Target, a DNA-binding MarR family transcriptional regulator from Thermomonosporaceae: MTAPDRAKLIAELGHQARVSTAWTVLLHHAIASRSGINVTDMQCINLLQLRGPMTPGQLAQAMFLTTGGAITALIDRLEKAGMVRRRRDDADRRRVIVEATKDAPVAELGARFRPVAEMYGELLETYSDEQLELILDYLARTNEASPGVIERVKHLG

Starting binder, a nanobody (VHH) of 121 residues: QVQLQESGGGLVQPGGSLRLSCAASGGASSPLNMSWVRQAPGEGREWVSSIYAFYGLTFYADSVKGRFTIARDNVKNTLYLLMDSLKSDDTAVYYCAKNRRVDKRYIFTHWGQGTQVTVSS

Folding the sequences together gives this model.
């Protein structure tokens, strides 16, 4: 078996990355729709679960939202749905902290990822530890670079 | 080639607690999708709980929901079933197994030998 041409391999990786993005968008839209929220709402919950409680300003920055009204409307909508709550910051009671609830609506949202978890559980078991380390390195580096890339895209002339 | 071995069963009074363990060995990687299944004397096998490690999702049979907790220790490569508020109906041999979904069905493979749980006053 001969090694593939490097230029062809990199081009195929680029193609697969575009295909993967397309499927991820459709998947997240499907899950959000089943949950009665939009994709932006679901992303807010995801960030709160990944990073913990945040102020509305921190959330807006993390979500790359440019209007203050957008984050307030989003938090209001999610609070009404039982998915987030506002509380006072323990360290500075003048500040509002937003956090994801552990109530049924959030648990049900998480459970809708079951088909994804099933698929990845089966798929990843076919890889060796060395292969998984390589995949992890690729994903981690891509994730680390992404905020900077988003900033650069926002500033294209 | 993954081998599973259960432990931690025993005799306990109603209302008591037990922690079952399932150690995985012999494979290149640990199973990510695992379940506990039990079999009472003279009965068929009954699914108890599943964990899907990729997102840490857990699911429970209605008969144990709120009383049992499935958990995974990734460092020890060990699956646990924490059983609280035990009832006589929980008496069974408990097995851990790798679970896989094929079409619309679950297939359980790589069964361990089982560990006996007896709830008796």
């Amino acid at each position: 078996m001969t090694a593939p041409d490097r230029a062809k391999l990199i081009a195929e990786l680029g193609h697969q990355a575009r295909v993967s993005t397309a499927w991820t968008v459709l998947l997240h839209h499907a899950i959000a729709s089943r949950s009665g929220i939009n994709v932006t709402d679901m992303q807010c919950i995801n960030l709160l679960q990944l990073r913990g409680p945040m102020t509305p300003g921190q959330l807006a920055q993390a979500m790359f939202l440019t209007t203050g009204g957008a984050i307030t409307a989003l938090i209001d909508r999610l609070e009404k749905a039982g998915m987030v709550r506002r509380r006072r910051d323990d360290a500075d009671r003048r500040r509002v902290i937003v956090e994801a609830t552990k109530d049924a609506p959030v648990a049900e949202l998480g459970a809708r990822f079951r088909p994804v978890a099933e698929m990845y559980g089966e798929l990843l078991e076919t890889y060796s530890d060395e292969q998984l380390e390589l995949i992890l390195d690729y994903l981690a580096r891509t994730n680390e670079a992404s905020p900077g890339v988003i900033e650069r895209v926002k500033h294209l002339g | 080639q993954v081998q599973l071995q259960e432990s931690g069963g025993g005799l306990v009074q109603p209302g008591g607690s037990l922690r079952l363990s399932c150690a995985a060995s012999g494979g290149a990687s640990s199973p990510l999708n695992m379940s506990w299944v039990r079999q009472a004397p003279g009965e068929g096998r009954e699914w108890v709980s599943s964990i899907y490690a990729f997102y840490g999702l857990t699911f429970y049979a209605d008969s144990v929901k709120g009383r049992f907790t499935i958990a995974r220790d990734n460092v020890k490569n060990t699956l646990y079933l924490l059983m609280d508020s035990l009832k006589s109906d929980d008496t069974a041999v408990y097995y851990c197994a790798k679970n896989r979904r094929v079409d619309k069905r679950y297939i359980f493979t790589h069964w361990g030998q089982g560990t006996q749980v007896t709830v008796s006053s």

The site was a helical stretch of the target running from G110 to E125. It combined small residues (G110, A111, A117 and G121) and larger hydrophobic or aromatic ones (F113, V116, Y120 and L124) with a charged flank made of R114, E118, E122 and E125. In the starting complex, the binder's CDR1 placed L32 and N33 over target G121. CDR2 laid Y52, F54, Y55, L57 and F59 along the site, and CDR3 met the charged flank with K98, R100, R101 and Y106.

All structures and binding effects described here were computed, and none was measured. Residues are numbered sequentially along each chain, without an antibody numbering scheme. Each design was made from, and compared with, the best design up to that point, called the parent.

## Design 1: S29F

The CDR1 substitution S29F was predicted to diminish binding sharply. In the parent, S29 sat at the rim of the interface and only grazed target E125. With phenylalanine there, the binder could not be placed reliably on the target, so no new contacts could be assigned. A large nonpolar ring may be a poor neighbor for the glutamate, or it may disturb the shape of the loop. The starting binder remained the parent.

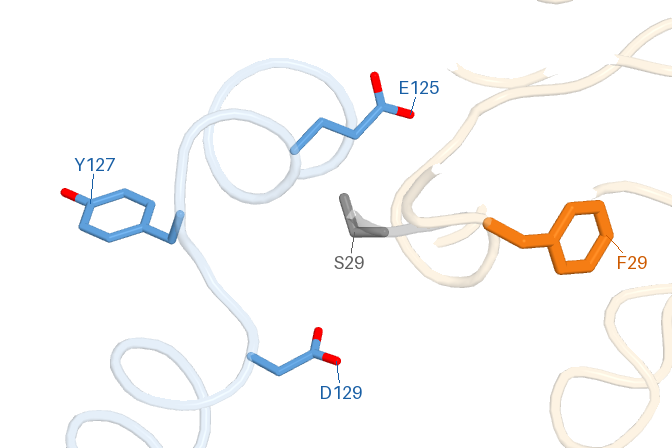
S29F, overlaid on the parent's pose, with the old side chain in gray, the new one in orange and target residues E125, Y127 and D129 in blue. Here and below, any dashes link polar atoms that lie close in one sampled model; only those that persist from model to model count as bonds in the text.

## Design 2: Y52H/R100K

With Y52H/R100K, in CDR2 and CDR3 respectively, computed binding went down steeply. Binder Y52 had rested against target R114 and E118, while binder R100 had lain against target E122 and formed a salt bridge with it. The new design gave no dependable model of the complex. Histidine offers less packing surface than tyrosine, and lysine keeps the charge of arginine but lacks its flat, hydrogen-bonding guanidinium group. Either change could have caused the loss, and neither was kept.

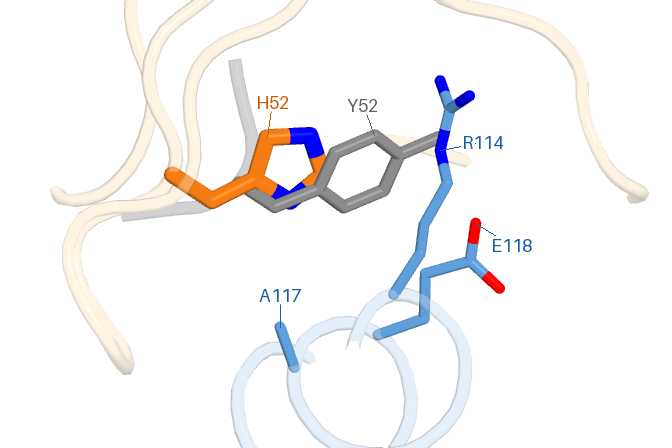
Y52H, shown with target R114, A117 and E118.

## Design 3: L32V

L32V, in CDR1, was favored by the calculation. The leucine had packed against target G121 and hydrogen-bonded through its backbone to target E125. Valine preserved both interactions and also packed against E125, although the neighboring binder residue N33 lost its hydrogen bond to the backbone of target E118. Glycine leaves the helix surface exposed, and a side chain that branches close to its own backbone may fit that shallow spot more snugly. This design became the parent.

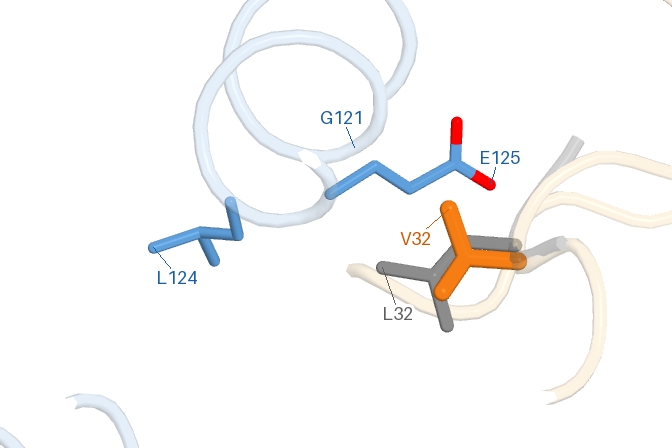
L32V beside target G121, L124 and E125.

## Design 4: K104G

K104G left computed binding essentially unchanged. This CDR3 position made no persistent contact with the target as either lysine or glycine, which suggests that its long, charged side chain contributed little to the interface. The substitution was not adopted in this step.

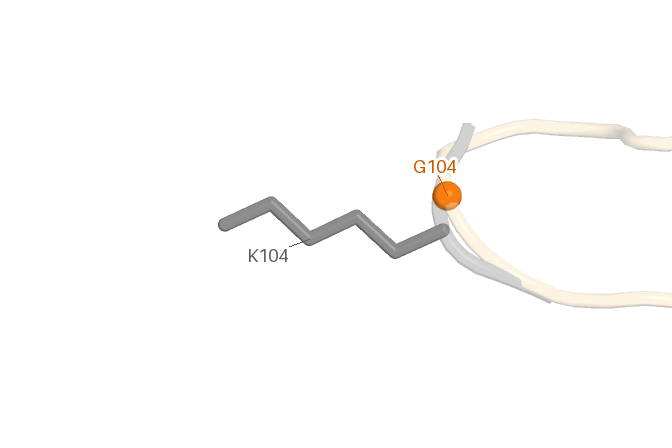
K104G, with no target residue near enough to be drawn.

## Design 5: V32W/Y55I

The pair V32W/Y55I was strongly disfavored by the calculation. In the parent, binder V32 covered target G121 and E125, and binder Y55, in CDR2, lay against target F113 and V116. No trustworthy binding orientation emerged after the substitutions. Tryptophan may have crowded the close approach to G121, and isoleucine, though hydrophobic, lacks the reach and flat face of a tyrosine ring. This design could not separate the two effects, and the parent was retained.

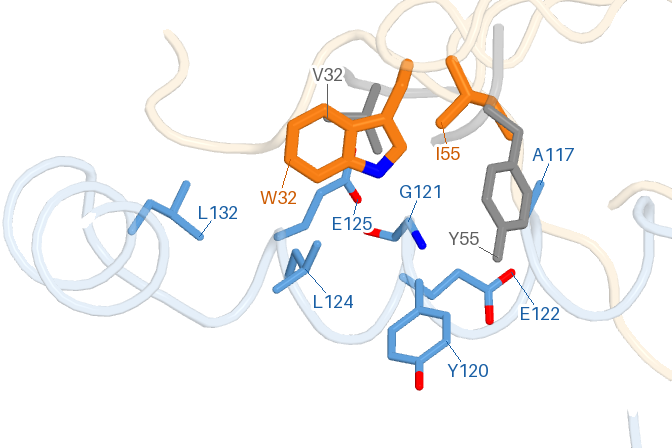
V32W/Y55I, overlaid on the parent's pose, with target residues including A117, Y120, G121, L124 and E125.

## Design 6: S30Y

S30Y, in CDR1, was predicted to make no appreciable difference to binding. Serine and tyrosine alike made only glancing contact with target E125, so the ring added no substantial packing. Elsewhere, binder Y106 gained a hydrogen bond to target R114, without an evident net benefit. Position 30 appeared to have room for a large side chain but little use for one, and serine was kept.

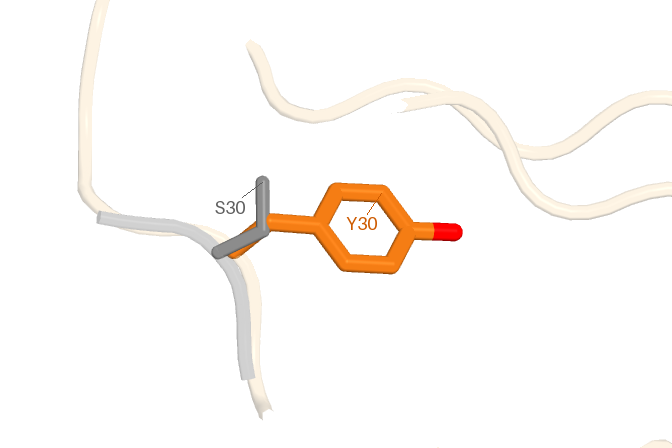
S30Y, with no target residue within drawing range.

## Design 7: L57T

When the CDR2 substitution L57T was introduced, computed binding went down by a wide margin. The leucine had been in contact with the ring of target F113, whereas the threonine design had no well-defined placement on the target. Threonine is shorter and carries a hydroxyl group, so it probably could neither reach the ring as well nor offer it a fully nonpolar surface. The parent kept L57.

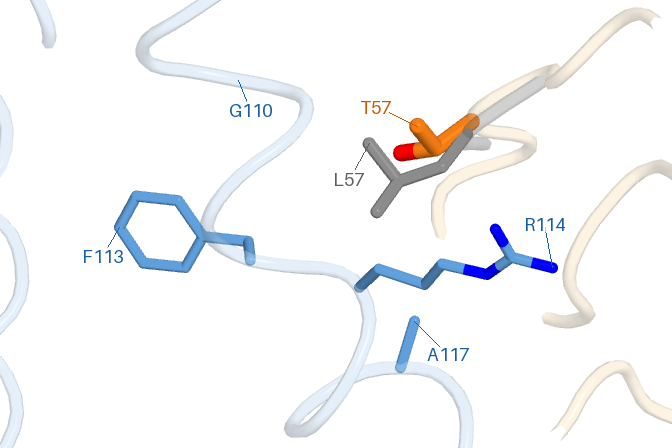
L57T, superimposed on the parent's pose, with target G110, F113, R114 and A117.

## Design 8: Y106L

Y106L, in CDR3, was predicted to boost binding. The tyrosine had packed against target E118 and formed a hydrogen bond with it, while the leucine hardly reached that residue. Binder R101, however, now formed a salt bridge with E118. One interpretation is that removing the ring let the arginine engage the carboxylate, exchanging a neutral hydrogen bond for a charge pair. R101 also came near the positively charged target R114, a possible repulsion that was apparently outweighed. Y106L was carried forward alongside L32V.

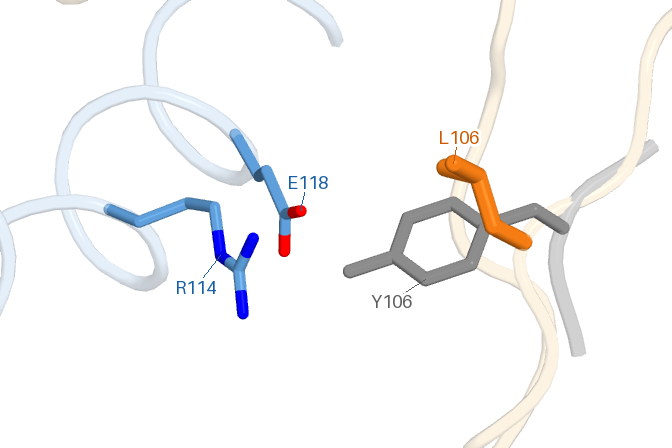
Y106L next to target R114 and E118.

## Design 9: I107V

The calculation was indifferent to I107V. Neither isoleucine nor valine at this CDR3 position touched the target consistently, and the substitution removed just a methylene group while preserving a branched, hydrophobic side chain. The parent was unchanged.

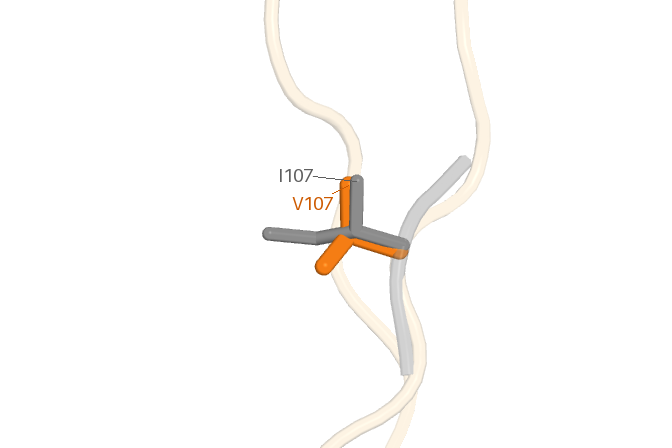
I107V, with no target residue close enough to appear.

## Design 10: L57K

L57K was predicted to diminish binding severely. In this parent, binder L57 lay against target F113 and R114, and with lysine the complex could no longer be modelled with confidence. Lysine is long enough to reach these residues, but it would bring a positive charge into a packed contact beside an arginine. Together with L57T, the result suggested that this position needs an uncharged, nonpolar side chain. The substitution was discarded.

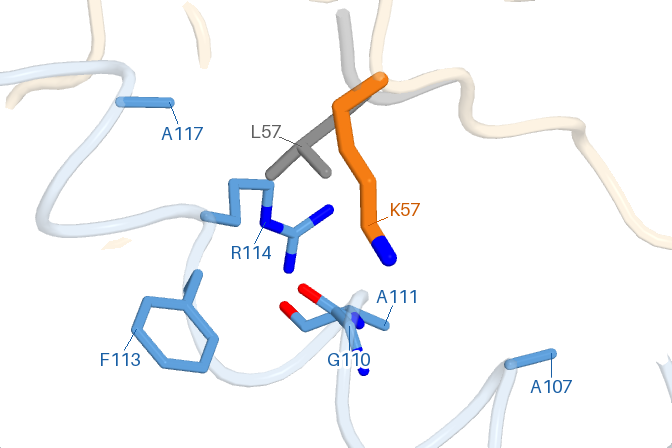
L57K, overlaid on the parent's pose, with target residues including G110, A111, F113 and R114.

## Design 11: Y52W

The calculation heavily disfavored Y52W, in CDR2. The tyrosine had packed against target R114, A117 and E118 and hydrogen-bonded to E118. Tryptophan still touched A117 and E118 and reached G121, but it gave up the R114 contact and the hydrogen bond.

The effect spread to CDR1. Binder V32 lost its packing against target G121 and E125, along with its backbone hydrogen bond to E125, and a new hydrogen bond from binder N33 to E125 did not make up the difference. The larger ring seems to have displaced V32 from the helix, so that enlarging one side chain cost a neighboring loop its fit. Y52 was retained.

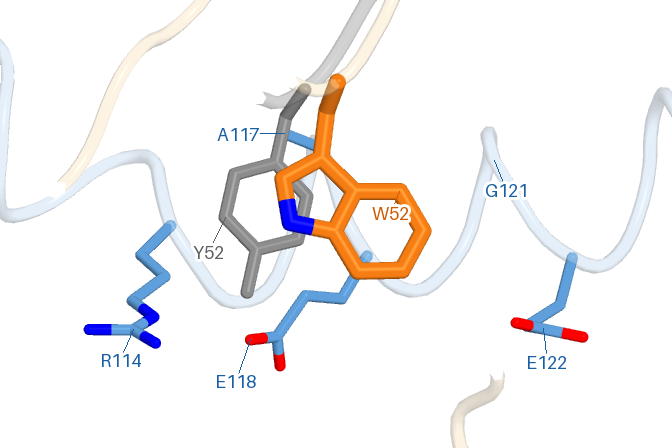
Y52W among target R114, A117, E118, G121 and E122.

## Design 12: P31L/K104G

With P31L/K104G, in CDR1 and CDR3, computed binding went up. The contacts did not explain the gain. Binder P31 had brushed target E125, L31 made no lasting contact, position 104 remained out of contact, and binder V32 lost its backbone hydrogen bond to E125. Because K104G alone had been neutral, P31L was the likelier contributor, although that comparison involved an earlier parent. Replacing proline relaxes a backbone constraint and may have let CDR1 settle more comfortably. Both substitutions passed into the new parent.

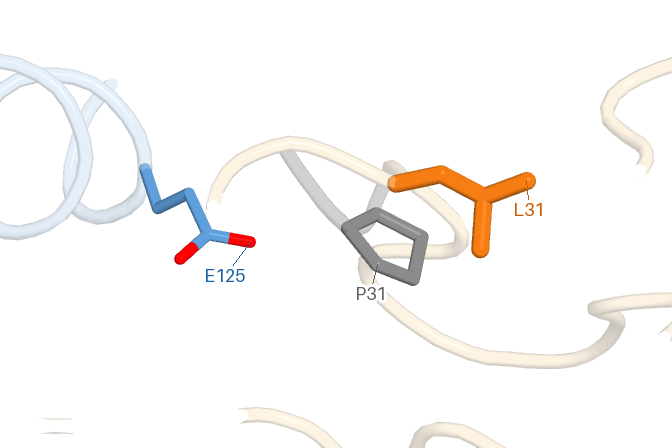
P31L, shown with target E125.

## Design 13: V32W/R100S

V32W/R100S made computed binding go down. Tryptophan kept the valine's contacts with target G121 and E125 and extended to L124. At binder position 100, the arginine's packing against target E122 gave way to a hydrogen bond from serine, and elsewhere binder Y52 lost a hydrogen bond to target R114. Added bulk in CDR1 or the removal of a positive charge beside the glutamates could each account for the decline, and neither substitution was kept.

This design still formed a defined complex with W32, which hints that Y55I contributed to the larger loss in design 5. The different parents leave that inference uncertain.

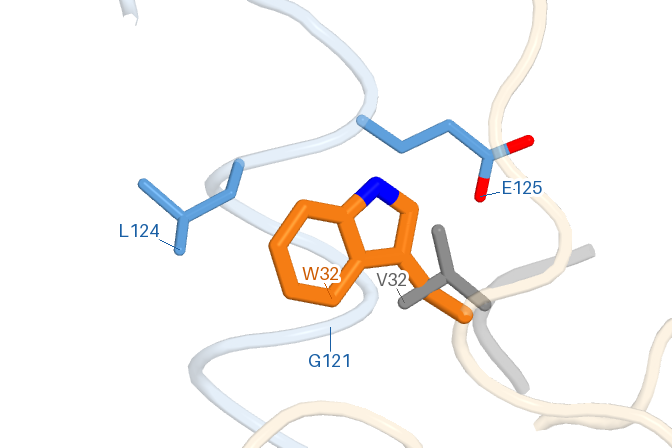
V32W beside target G121, L124 and E125.

## Design 14: V32I

After V32I, computed binding stayed about level. Isoleucine packed against target G121 and E125 just as valine did. Both residues branch at the β-carbon, unlike the original leucine, so shape may matter more at this position than a small difference in size. The parent kept V32.

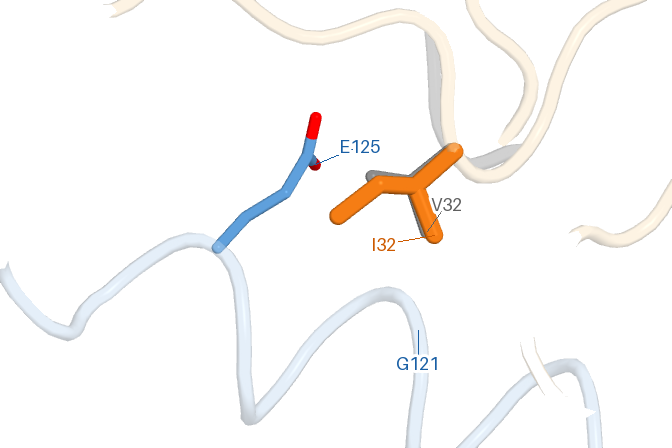
V32I, shown with target G121 and E125.

## Design 15: F54Q

F54Q, in CDR2, was predicted to diminish binding greatly. The phenylalanine had covered a hydrophobic patch formed by target A117, Y120 and L124 on successive helical turns. With glutamine, no convincing bound arrangement was found. A flexible, polar amide is probably a poor replacement for a ring on this surface, since it buries less nonpolar area and is costly to remove from water. The substitution was not carried forward.

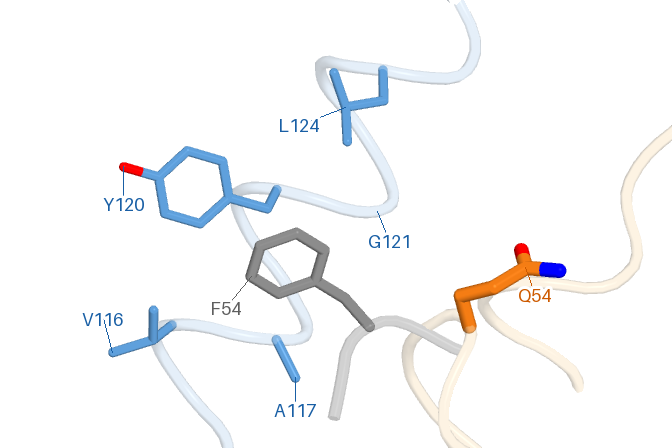
F54Q, superimposed on the parent's pose, with target V116, A117, Y120, G121 and L124.

## The resulting design and the site's preferences

The best design overall was design 12, which carried P31L/L32V/K104G/Y106L and whose computed binding was far above that of the starting nanobody.

Its sequence: QVQLQESGGGLVQPGGSLRLSCAASGGASSLVNMSWVRQAPGEGREWVSSIYAFYGLTFYADSVKGRFTIARDNVKNTLYLLMDSLKSDDTAVYYCAKNRRVDGRLIFTHWGQGTQVTVSS

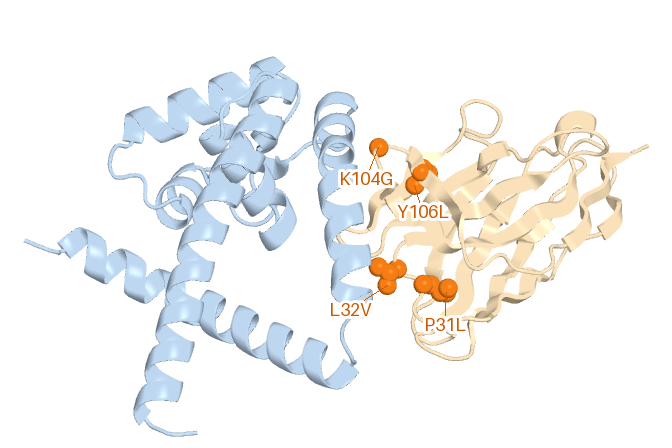
The whole final complex, with the target in pale blue, the binder in pale orange and the side chains that differ from the start as orange spheres.

The predictions favored a binder that covers the nonpolar part of the site with aromatic and aliphatic CDR2 side chains. In the final model, binder F54 lay on target A117, Y120 and L124, binder Y55 on F113, V116 and A117, and binder L57 on F113. Binder Y52 packed against target R114, A117 and E118 and hydrogen-bonded to R114 and E118, a combination that tryptophan did not reproduce. The case for Y55 was less direct, because it was changed only as part of a pair. Binder F59, on target A111 and R114, was never varied.

In CDR1, the calculation preferred a β-branched residue, valine or isoleucine, at position 32 over target G121 and E125. Nearby, binder S30 hydrogen-bonded to target E125 and binder N33 to the backbone of target E118, and leucine was probably preferable to proline at position 31.

Basic CDR3 residues faced the target's glutamates. Binder K98 formed a salt bridge with E125, binder R101 formed one with E118, and binder R100 lay against E122, although none of these was tested by a single substitution. Leucine was favored over tyrosine at position 106, possibly because it left E118 available to R101. Single substitutions at the peripheral binder positions 30, 104 and 107 had little predicted effect.

The predictions argued against polar or charged replacements at binder positions 54 and 57, a bulky ring at 29, a ring larger than tyrosine's at 52 and, less certainly, tryptophan at 32. Overall, they favored an intact hydrophobic CDR2 surface, a compact fit over target G121 and positive side chains within reach of the target's glutamates.